Designing a minibinder against 8-oxo-dGTP diphosphatase, swap by swap

Our target was 8-oxo-dGTP diphosphatase from Micrococcales, and the binder was a minibinder of 81 residues.

Target sequence: MLVRAGCVILVHRSPSRARYPNFWDFPGGHLEPGERGGQALVRELREELNVQITAPAGQAILTRQNAEMFQEVWLVEKFDGDSVNAAPDEHNATGWFGLEEAISLNLADSNYTALFTQFLA

Starting binder sequence: LPKVRLRLTPDEAIAVLKSVPGFNPEIIAILEAKKGRIKRVEIEFADQGDGTILVTLEVEVDGEITIYNDPVPRENAAQYL

The predicted pose of the binder on its target:
Amino acid sequence: MLVRAGCVILVHRSPSRARYPNFWDFPGGHLEPGERGGQALVRELREELNVQITAPAGQAILTRQNAEMFQEVWLVEKFDGDSVNAAPDEHNATGWFGLEEAISLNLADSNYTALFTQFLA
Amino acid sequence: LPKVRLRLTPDEAIAVLKSVPGFNPEIIAILEAKKGRIKRVEIEFADQGDGTILVTLEVEVDGEITIYNDPVPRENAAQYL
């Protein structure tokens, strides 16, 4: 969850995606072998948005797990570079949203509204 | 640093979280909406050493585990340490 000036950057998942097509989601992806969640986030933000971060420390702000998936959401308030859609095959749009706008989106997970309320207000 | 982990009923967990000033009320609303479907809920209070207590809520619903982490001022949750 990349935050600047009370806004969050989100990505719109392409219709061709196997999971959550046409939903707004956080930028990021799956762990690679031998990769930690923070290191995966550094790689994924560079690949998807052309943005540089320091790997976050401490605890993920949200973790979700079931038989098919494991997801961590990390708070990032500090980054370098101007965000662009660097993965147009995976995402067909990006945008910066304030709290009220972000809550109104078709989100990949309803739990994201609690994170927006906590960190964008 | 002190930490305490509680295994609670859904009603007890809601009451505990409502007693913590500054805990995210949207997370409480999610619990209330899902209360009848909650298989397991646990709350951890962990002193961070920086004047905050990290409140960790772990909830299992329909085979999915969700973990919320919300730091609060130490004085707001110190009673649980």

No measured affinities stand behind anything that follows: the structures and the binding outcomes alike were computed.

The first step paired two swaps on the binder, Leu54→Tyr in its third strand and Gly63→Ser in a loop. Bottom line on Leu54→Tyr with Gly63→Ser: binding predicted to be essentially unaffected, so the starting design stayed as the working design. That design had no reliable modelled placement on the target, which leaves no trustworthy "before" picture. In the variant, Tyr54 made no lasting contact and Ser63 only grazed the target's Gln65 and Asn66. With so little touching, a flat result is perhaps unsurprising.

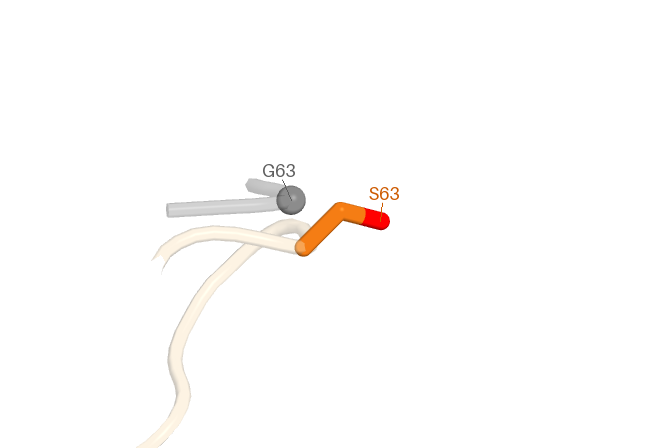
Close-up of Gly63→Ser, with the old residue in gray and the new one in orange; target residues would be blue, but none is close enough to be drawn. Here and below, any dashes link polar atoms that lie close in one sampled model; only those that persist from model to model count as bonds in the text.

Next came three swaps together: Ile27→Leu in the second helix, and Ile67→Leu and Asn69→Pro in the fourth strand. In silico, the triple variant's affinity declined relative to the working design, and none of the three was kept. Neither version was placed reliably, so contacts can't explain the drop. The two leucines were mild changes, one greasy side chain for another. Proline tends to disrupt strands, which makes Asn69→Pro a reasonable suspect, but nothing here separates it from the other two.

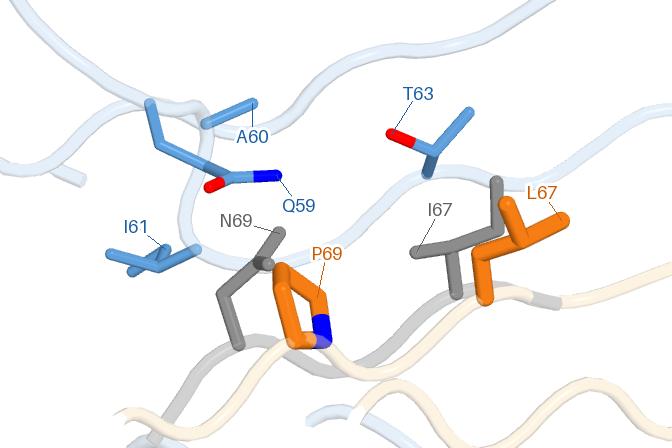
Close-up of Asn69→Pro and Ile67→Leu, with the target's Gln59, Ala60, Ile61 and Thr63 drawn.

The following step changed two acids to their amides, Glu26→Gln in the second helix and Glu64→Gln in the fourth strand. Variant Glu26→Gln with Glu64→Gln on the binder; predicted affinity decreased relative to the working design, and both glutamates stayed. Each swap kept the side chain's size and removed its negative charge, so the lost charge may have mattered. Again, though, there was no dependable placement on either side of the comparison, and the modelled contacts couldn't tell us which glutamate counted.

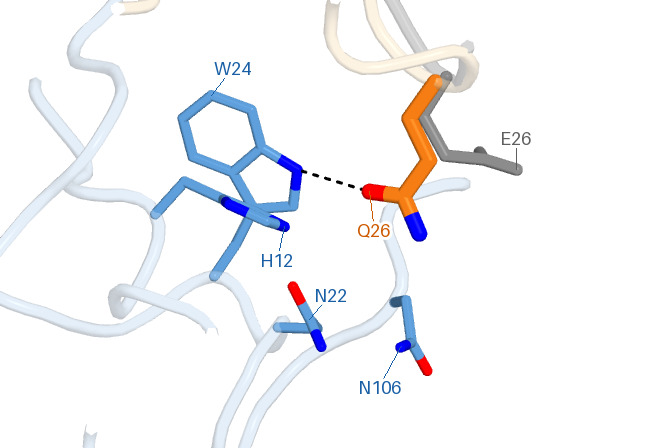
Close-up of Glu26→Gln, with the old binder laid onto the new pose and the target's His12, Asn22, Trp24 and Asn106 drawn.

Then a single swap, Asp70→Asn, near the end of the fourth strand. In terms of binding the target, Asp70→Asn presumably made the binder superior to the working design, so Asn70 was carried forward. The old aspartate had no reliable placement. The new asparagine sat lightly against the target's Gln118. One possible reason is that an uncharged amide is easier to accommodate beside a neutral glutamine than a negative charge is. The contact was slight, so I'd hold that loosely.

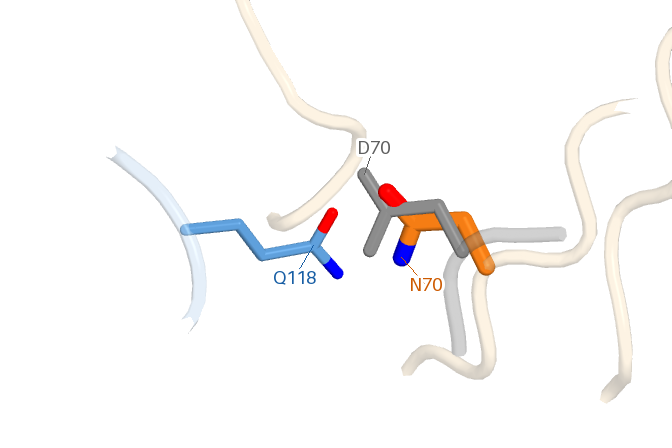
Close-up of Asp70→Asn beside the target's Gln118.

On top of Asn70, the next step joined Val59→Met in the third strand with Ile67→Thr in the fourth. Bottom line on Val59→Met with Ile67→Thr: binding predicted to be about the same, and neither swap was kept. Position 59 had no steady target contact before or after. At 67, the backbone pairing with the target's Thr63 survived, while isoleucine's packing on Thr63 gave way to a hydrogen bond from the threonine. Elsewhere, Tyr68 picked up packing on Leu115 and Asn24 lost a hydrogen bond to Gln118. The gains and losses may simply have offset each other.

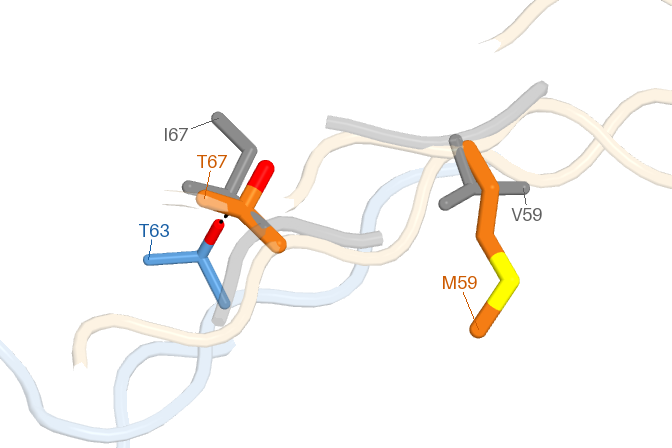
Close-up of Ile67→Thr and Val59→Met, with the target's Thr63 drawn.

Val59→Met came back in the next step, this time alongside Tyr68→Trp in the fourth strand. In silico, the variant's affinity improved over the working design, and both swaps were carried forward. Tyr68 had packed on the target's Leu62 and Asn111, with a hydrogen bond to Asn111. Trp68 gave up that bond, kept the packing, and reached Ala114 and Leu115 as well. The larger aromatic surface probably suited this largely greasy patch. Met59 still touched nothing steadily, so its share of the gain is unknown.

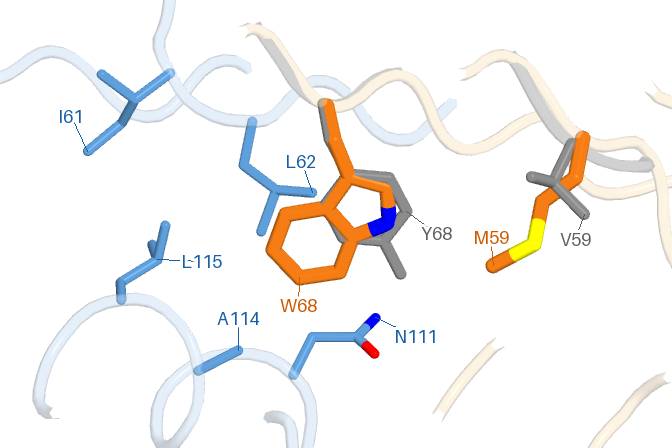
Close-up of Tyr68→Trp and Val59→Met, with the target's Ile61, Leu62, Asn111, Ala114 and Leu115 drawn.

The same position was then tested alone, with Trp68→Asp. Variant Trp68→Asp on the binder; predicted affinity decreased greatly relative to the working design, and Trp68 stayed. The tryptophan's packing on Leu62, Asn111, Ala114 and Leu115 was gone, and the variant had no reliable placement at all. Aspartate is small and charged, a likely poor substitute for a broad aromatic ring against leucine and alanine. Because this was a lone swap, the loss belongs to position 68.

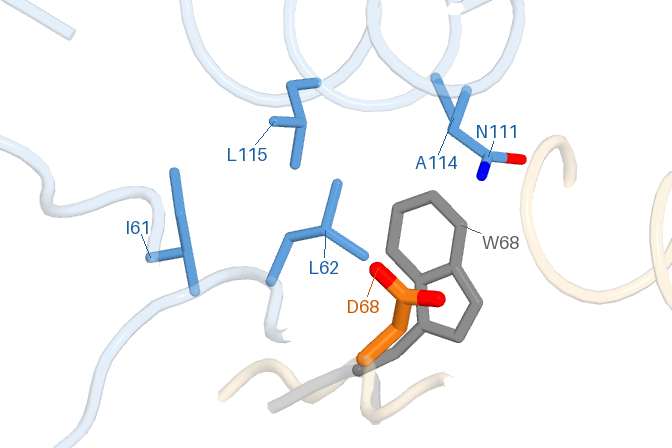
Close-up of Trp68→Asp, with the variant laid onto the earlier design's pose and the target's Ile61, Leu62, Asn111, Ala114 and Leu115 drawn.

The next pair was Leu54→Gln in the third strand and Ile67→His in the fourth. In terms of binding the target, the pair presumably made the binder inferior to the working design, and it was dropped. Leu54 had packed on the target's Gln59; Gln54 only brushed it. His67 kept the backbone pairing with Thr63 and even added a side-chain hydrogen bond there. So the visible loss was at 54, where a polar side chain may pack less well than leucine, but the two swaps were never separated.

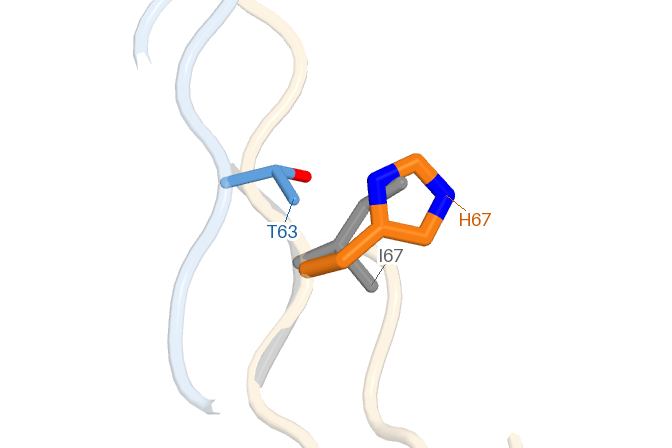
Close-up of Ile67→His, with the target's Thr63 drawn.

After that came one swap in the fourth strand, Glu64→Leu. Bottom line on Glu64→Leu: much poorer binding predicted, and the glutamate stayed. The binder's Glu64 had formed a salt bridge with the target's Arg64, hydrogen-bonded to Asn66, and packed against Asn66. With leucine there, the model had no dependable placement. Leucine has no charge to offer an arginine and no polar group for an asparagine, which is the likeliest explanation.

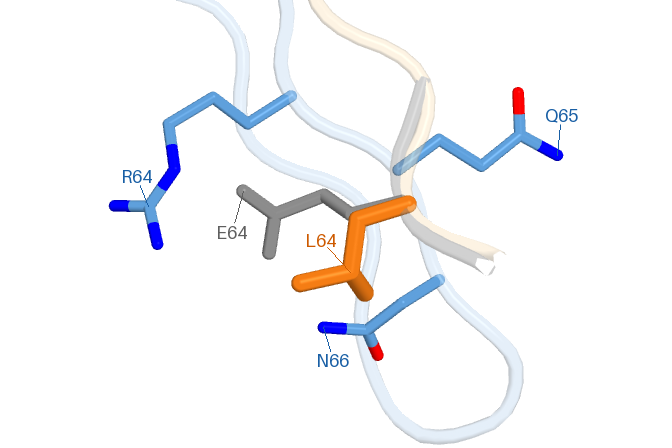
Close-up of Glu64→Leu, with the variant laid onto the earlier design's pose and the target's Arg64, Gln65 and Asn66 drawn.

The second helix was next, with Ile27→Ser and Ile30→Leu together. In silico, the double variant's affinity declined sharply relative to the working design, and both isoleucines stayed. Yet the contacts hardly moved. Ile27 had lightly touched Ala114 and Gln118, and Ser27 kept only the first. Position 30 grazed Asn111 and Ala114 either way, and Glu64 even gained packing on the target's Arg64. Serine is smaller and more polar than isoleucine, but these contacts don't account for so large a drop.

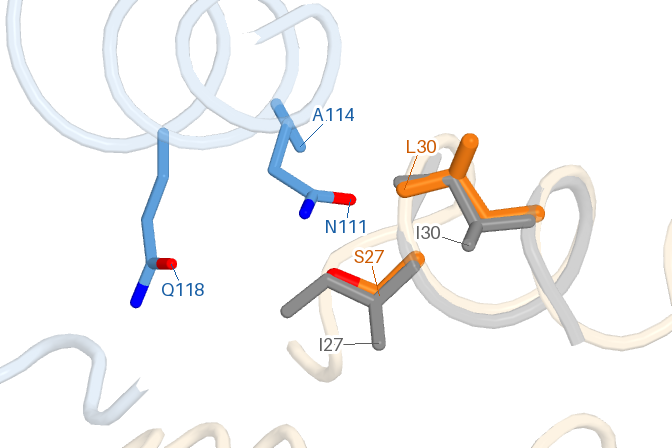
Close-up of Ile30→Leu and Ile27→Ser, with the target's Asn111, Ala114 and Gln118 drawn.

Three swaps followed as a set: Asn24→Tyr in a loop, and Thr66→Ile and Pro71→Lys in the fourth strand. Variant Asn24→Tyr, Thr66→Ile and Pro71→Lys on the binder; predicted affinity increased relative to the working design, and all three were carried forward. Asn24 had hydrogen-bonded to Gln118 and to the backbone of Ala114. Tyr24 bonded instead to the backbone of Ile61, packed on Leu115, Gln118 and Phe119, and made a backbone hydrogen bond to Gln118. Nearby, Gly22 gained a backbone bond to Gln118, and Pro25 now packed on Thr117 and Gln118, while Glu26 lost its packing on Thr117. Ile66 traded several loose touches for packing on Arg64. Lys71 had no steady contact. Tyrosine's larger aromatic side chain plausibly helped, though the credit can't be divided.

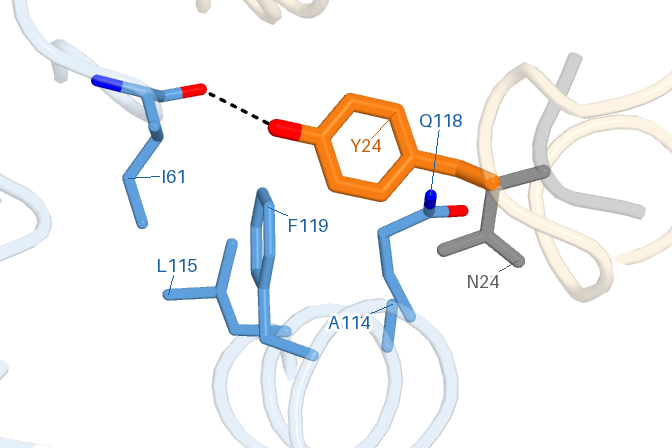
Close-up of Asn24→Tyr, with the target's Ile61, Ala114, Leu115, Gln118 and Phe119 drawn.

The next step swapped Tyr24→Ile, Glu26→Pro and Glu64→Ile at once. In terms of binding the target, this trio presumably made the binder far inferior to the working design, and none was kept. All three positions had been busy: Tyr24 as just described, Glu26 hydrogen-bonding to Thr117 and the backbone of Ala114, and Glu64 holding Arg64 and Asn66. The variant had no reliable placement. The new side chains can't form hydrogen bonds or salt bridges, which probably hurt, but we can't say which swap cost most.

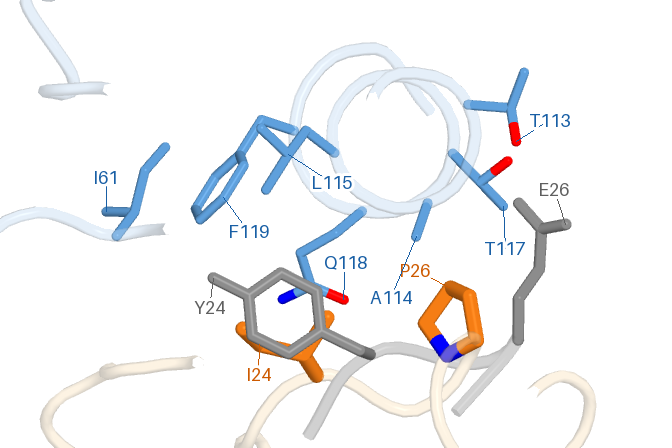
Close-up of Tyr24→Ile and Glu26→Pro, with the target's Ile61, Thr113, Ala114, Leu115, Thr117, Gln118 and Phe119 drawn.

Position 24 came up again, as Tyr24→Trp, together with Ile67→Asn. Bottom line on Tyr24→Trp with Ile67→Asn: much poorer binding predicted, and both were dropped. Trp24 still packed on Gln118 and Phe119 and hydrogen-bonded to Gln118, but it lost Leu115 and the bond to Ile61's backbone. The neighbouring contacts from Gly22 and Pro25 went too, though Glu26 regained packing on Thr117. Asn67 kept its backbone pairing with Thr63, trading packing for a side-chain hydrogen bond. Tryptophan is bulkier than tyrosine and lacks its hydroxyl, which may be why this loop fitted less well.

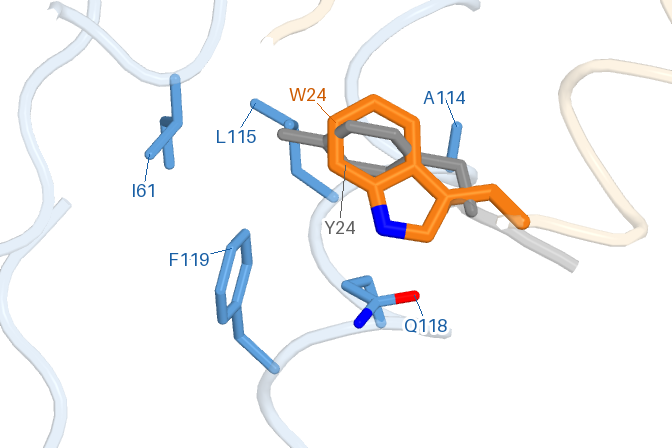
Close-up of Tyr24→Trp, with the target's Ile61, Ala114, Leu115, Gln118 and Phe119 drawn.

Next, a lone swap: Asn70→Lys. In silico, the Asn70→Lys variant's affinity declined relative to the working design, so Asn70 stayed. Locally it looked good, because Lys70 kept the packing on Phe119 and added a hydrogen bond to Gln118. But the loop lost the backbone bonds from Gly22 and Tyr24 to Gln118, along with Pro25's packing on Thr117, while Glu26 gained packing on Thr117. The longer, charged lysine may have disturbed its neighbours around Gln118.

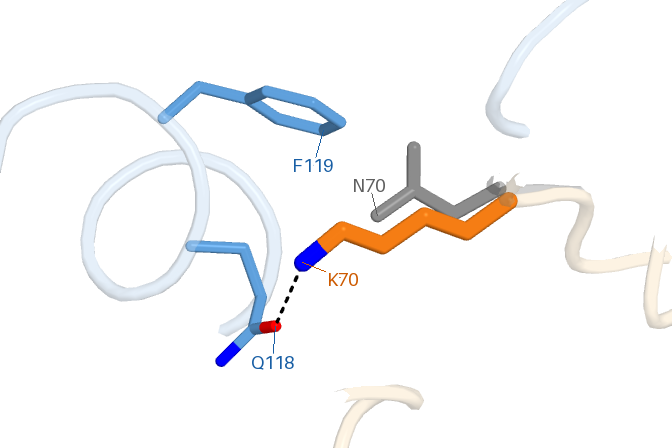
Close-up of Asn70→Lys, with the target's Gln118 and Phe119 drawn.

Then came Pro25→Met in the loop, with Ile65→Leu and Asn70→Ile in the fourth strand. Variant Pro25→Met, Ile65→Leu and Asn70→Ile on the binder; predicted affinity decreased greatly relative to the working design, and all three were rejected. Met25 lost Pro25's packing on Thr117 and Gln118. Leu65 kept its backbone pairing with the target's Gln65. Ile70 packed on both Gln118 and Phe119, yet Tyr24 lost its bond to Ile61's backbone and its packing on Leu115 and Phe119. Glu26 gained packing on Thr117. The damage showed mostly in the loop, but the contacts don't single out a culprit.

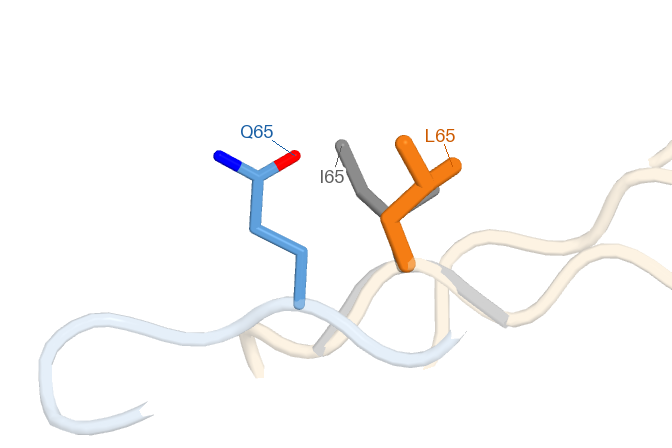
Close-up of Ile65→Leu, with the target's Gln65 drawn.

The next pair was Tyr24→Asn, restoring the starting residue, and Asn69→His in the fourth strand. In terms of binding the target, the pair presumably made the binder far inferior to the working design, and neither was kept. Asn24 went back to bonding with Gln118 and Ala114's backbone, and lost the packing on Leu115 and Phe119. The Gly22 and Pro25 contacts disappeared, while Glu26 packed on Thr117 again. His69 kept its backbone pairing with Ile61 and packed on Gln59 and Ala60, but lost the side-chain bond to Ala60's backbone. Asparagine's lack of an aromatic ring likely contributed.

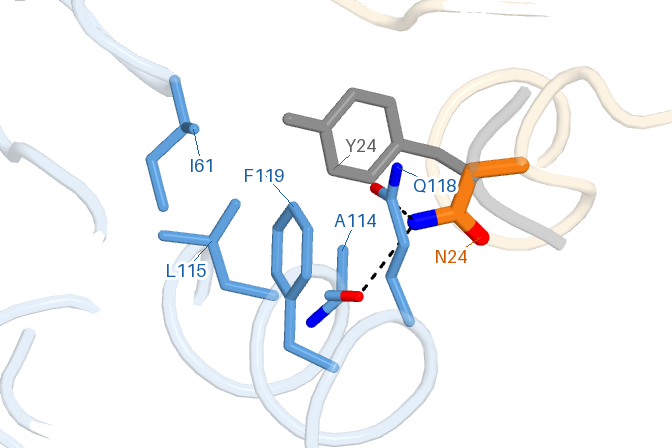
Close-up of Tyr24→Asn, with the target's Ile61, Ala114, Leu115, Gln118 and Phe119 drawn.

Another step joined Tyr24→Phe with Asn70→Lys. Bottom line on Tyr24→Phe with Asn70→Lys: poorer binding predicted, and neither was kept. Phe24 held on to the packing on Leu115, Gln118 and Phe119 and to the backbone bond with Gln118. Without a hydroxyl, it couldn't keep the side-chain bond to Ile61's backbone. Lys70 packed on Gln118 and Phe119, Pro25 lost its contacts, and Glu26 gained packing on Thr117. Since Asn70→Lys alone was already predicted to hurt, the cost of losing the hydroxyl remains open.

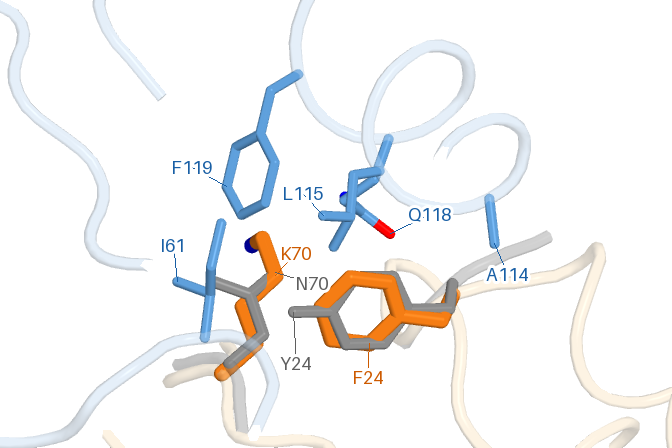
Close-up of Tyr24→Phe and Asn70→Lys, with the target's Ile61, Ala114, Leu115, Gln118 and Phe119 drawn.

That leaves the best design as the one carrying Asn24→Tyr, Val59→Met, Thr66→Ile, Tyr68→Trp, Asp70→Asn and Pro71→Lys, predicted to bind far better than the start.

Final binder sequence: LPKVRLRLTPDEAIAVLKSVPGFYPEIIAILEAKKGRIKRVEIEFADQGDGTILVTLEMEVDGEIIIWNNKVPRENAAQYL

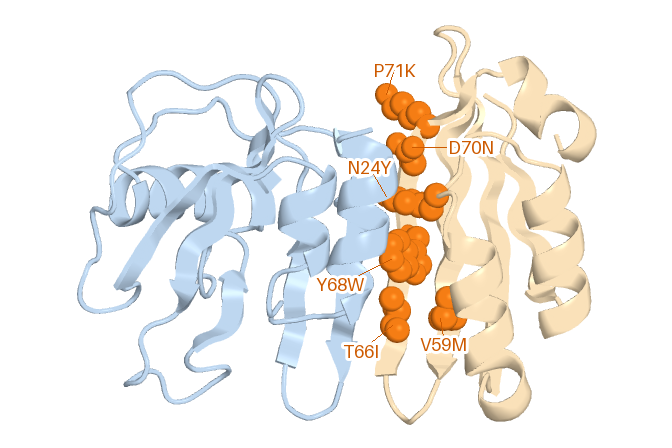
The whole final complex, with the target in pale blue, the binder in pale orange, and the side chains that differ from the start shown as orange spheres.

So what does this target want from a binder? The predictions favor a fourth strand paired along the target's residues 61 to 65, with a loop and helix start resting on its 114 to 119 stretch. The clearest lessons come from lone swaps. Position 68 wants a broad aromatic, with Trp in the best design, and should not be given Asp. Position 64 wants Glu to meet the target's Arg64 and Asn66; Leu was predicted to be very costly. Position 70 favors the neutral amide of Asn over either Asp or Lys.

Other lessons are softer, because the swaps came in groups. Position 24 seems to want Tyr, which combines aromatic packing with a hydrogen bond; Ile, Trp, Asn and Phe all fared worse there, but always in company. Glu26, with its bonds to Thr117 and Ala114's backbone, looks worth keeping, as do Pro25 in the loop, Asn69 on the strand and Leu54 against Gln59. At 67, backbone pairing with Thr63 survived several side chains, so that pairing alone didn't secure a good prediction. Finally, avoid judging a swap only by its own new contacts: Lys70 gained a hydrogen bond while its neighbours lost theirs.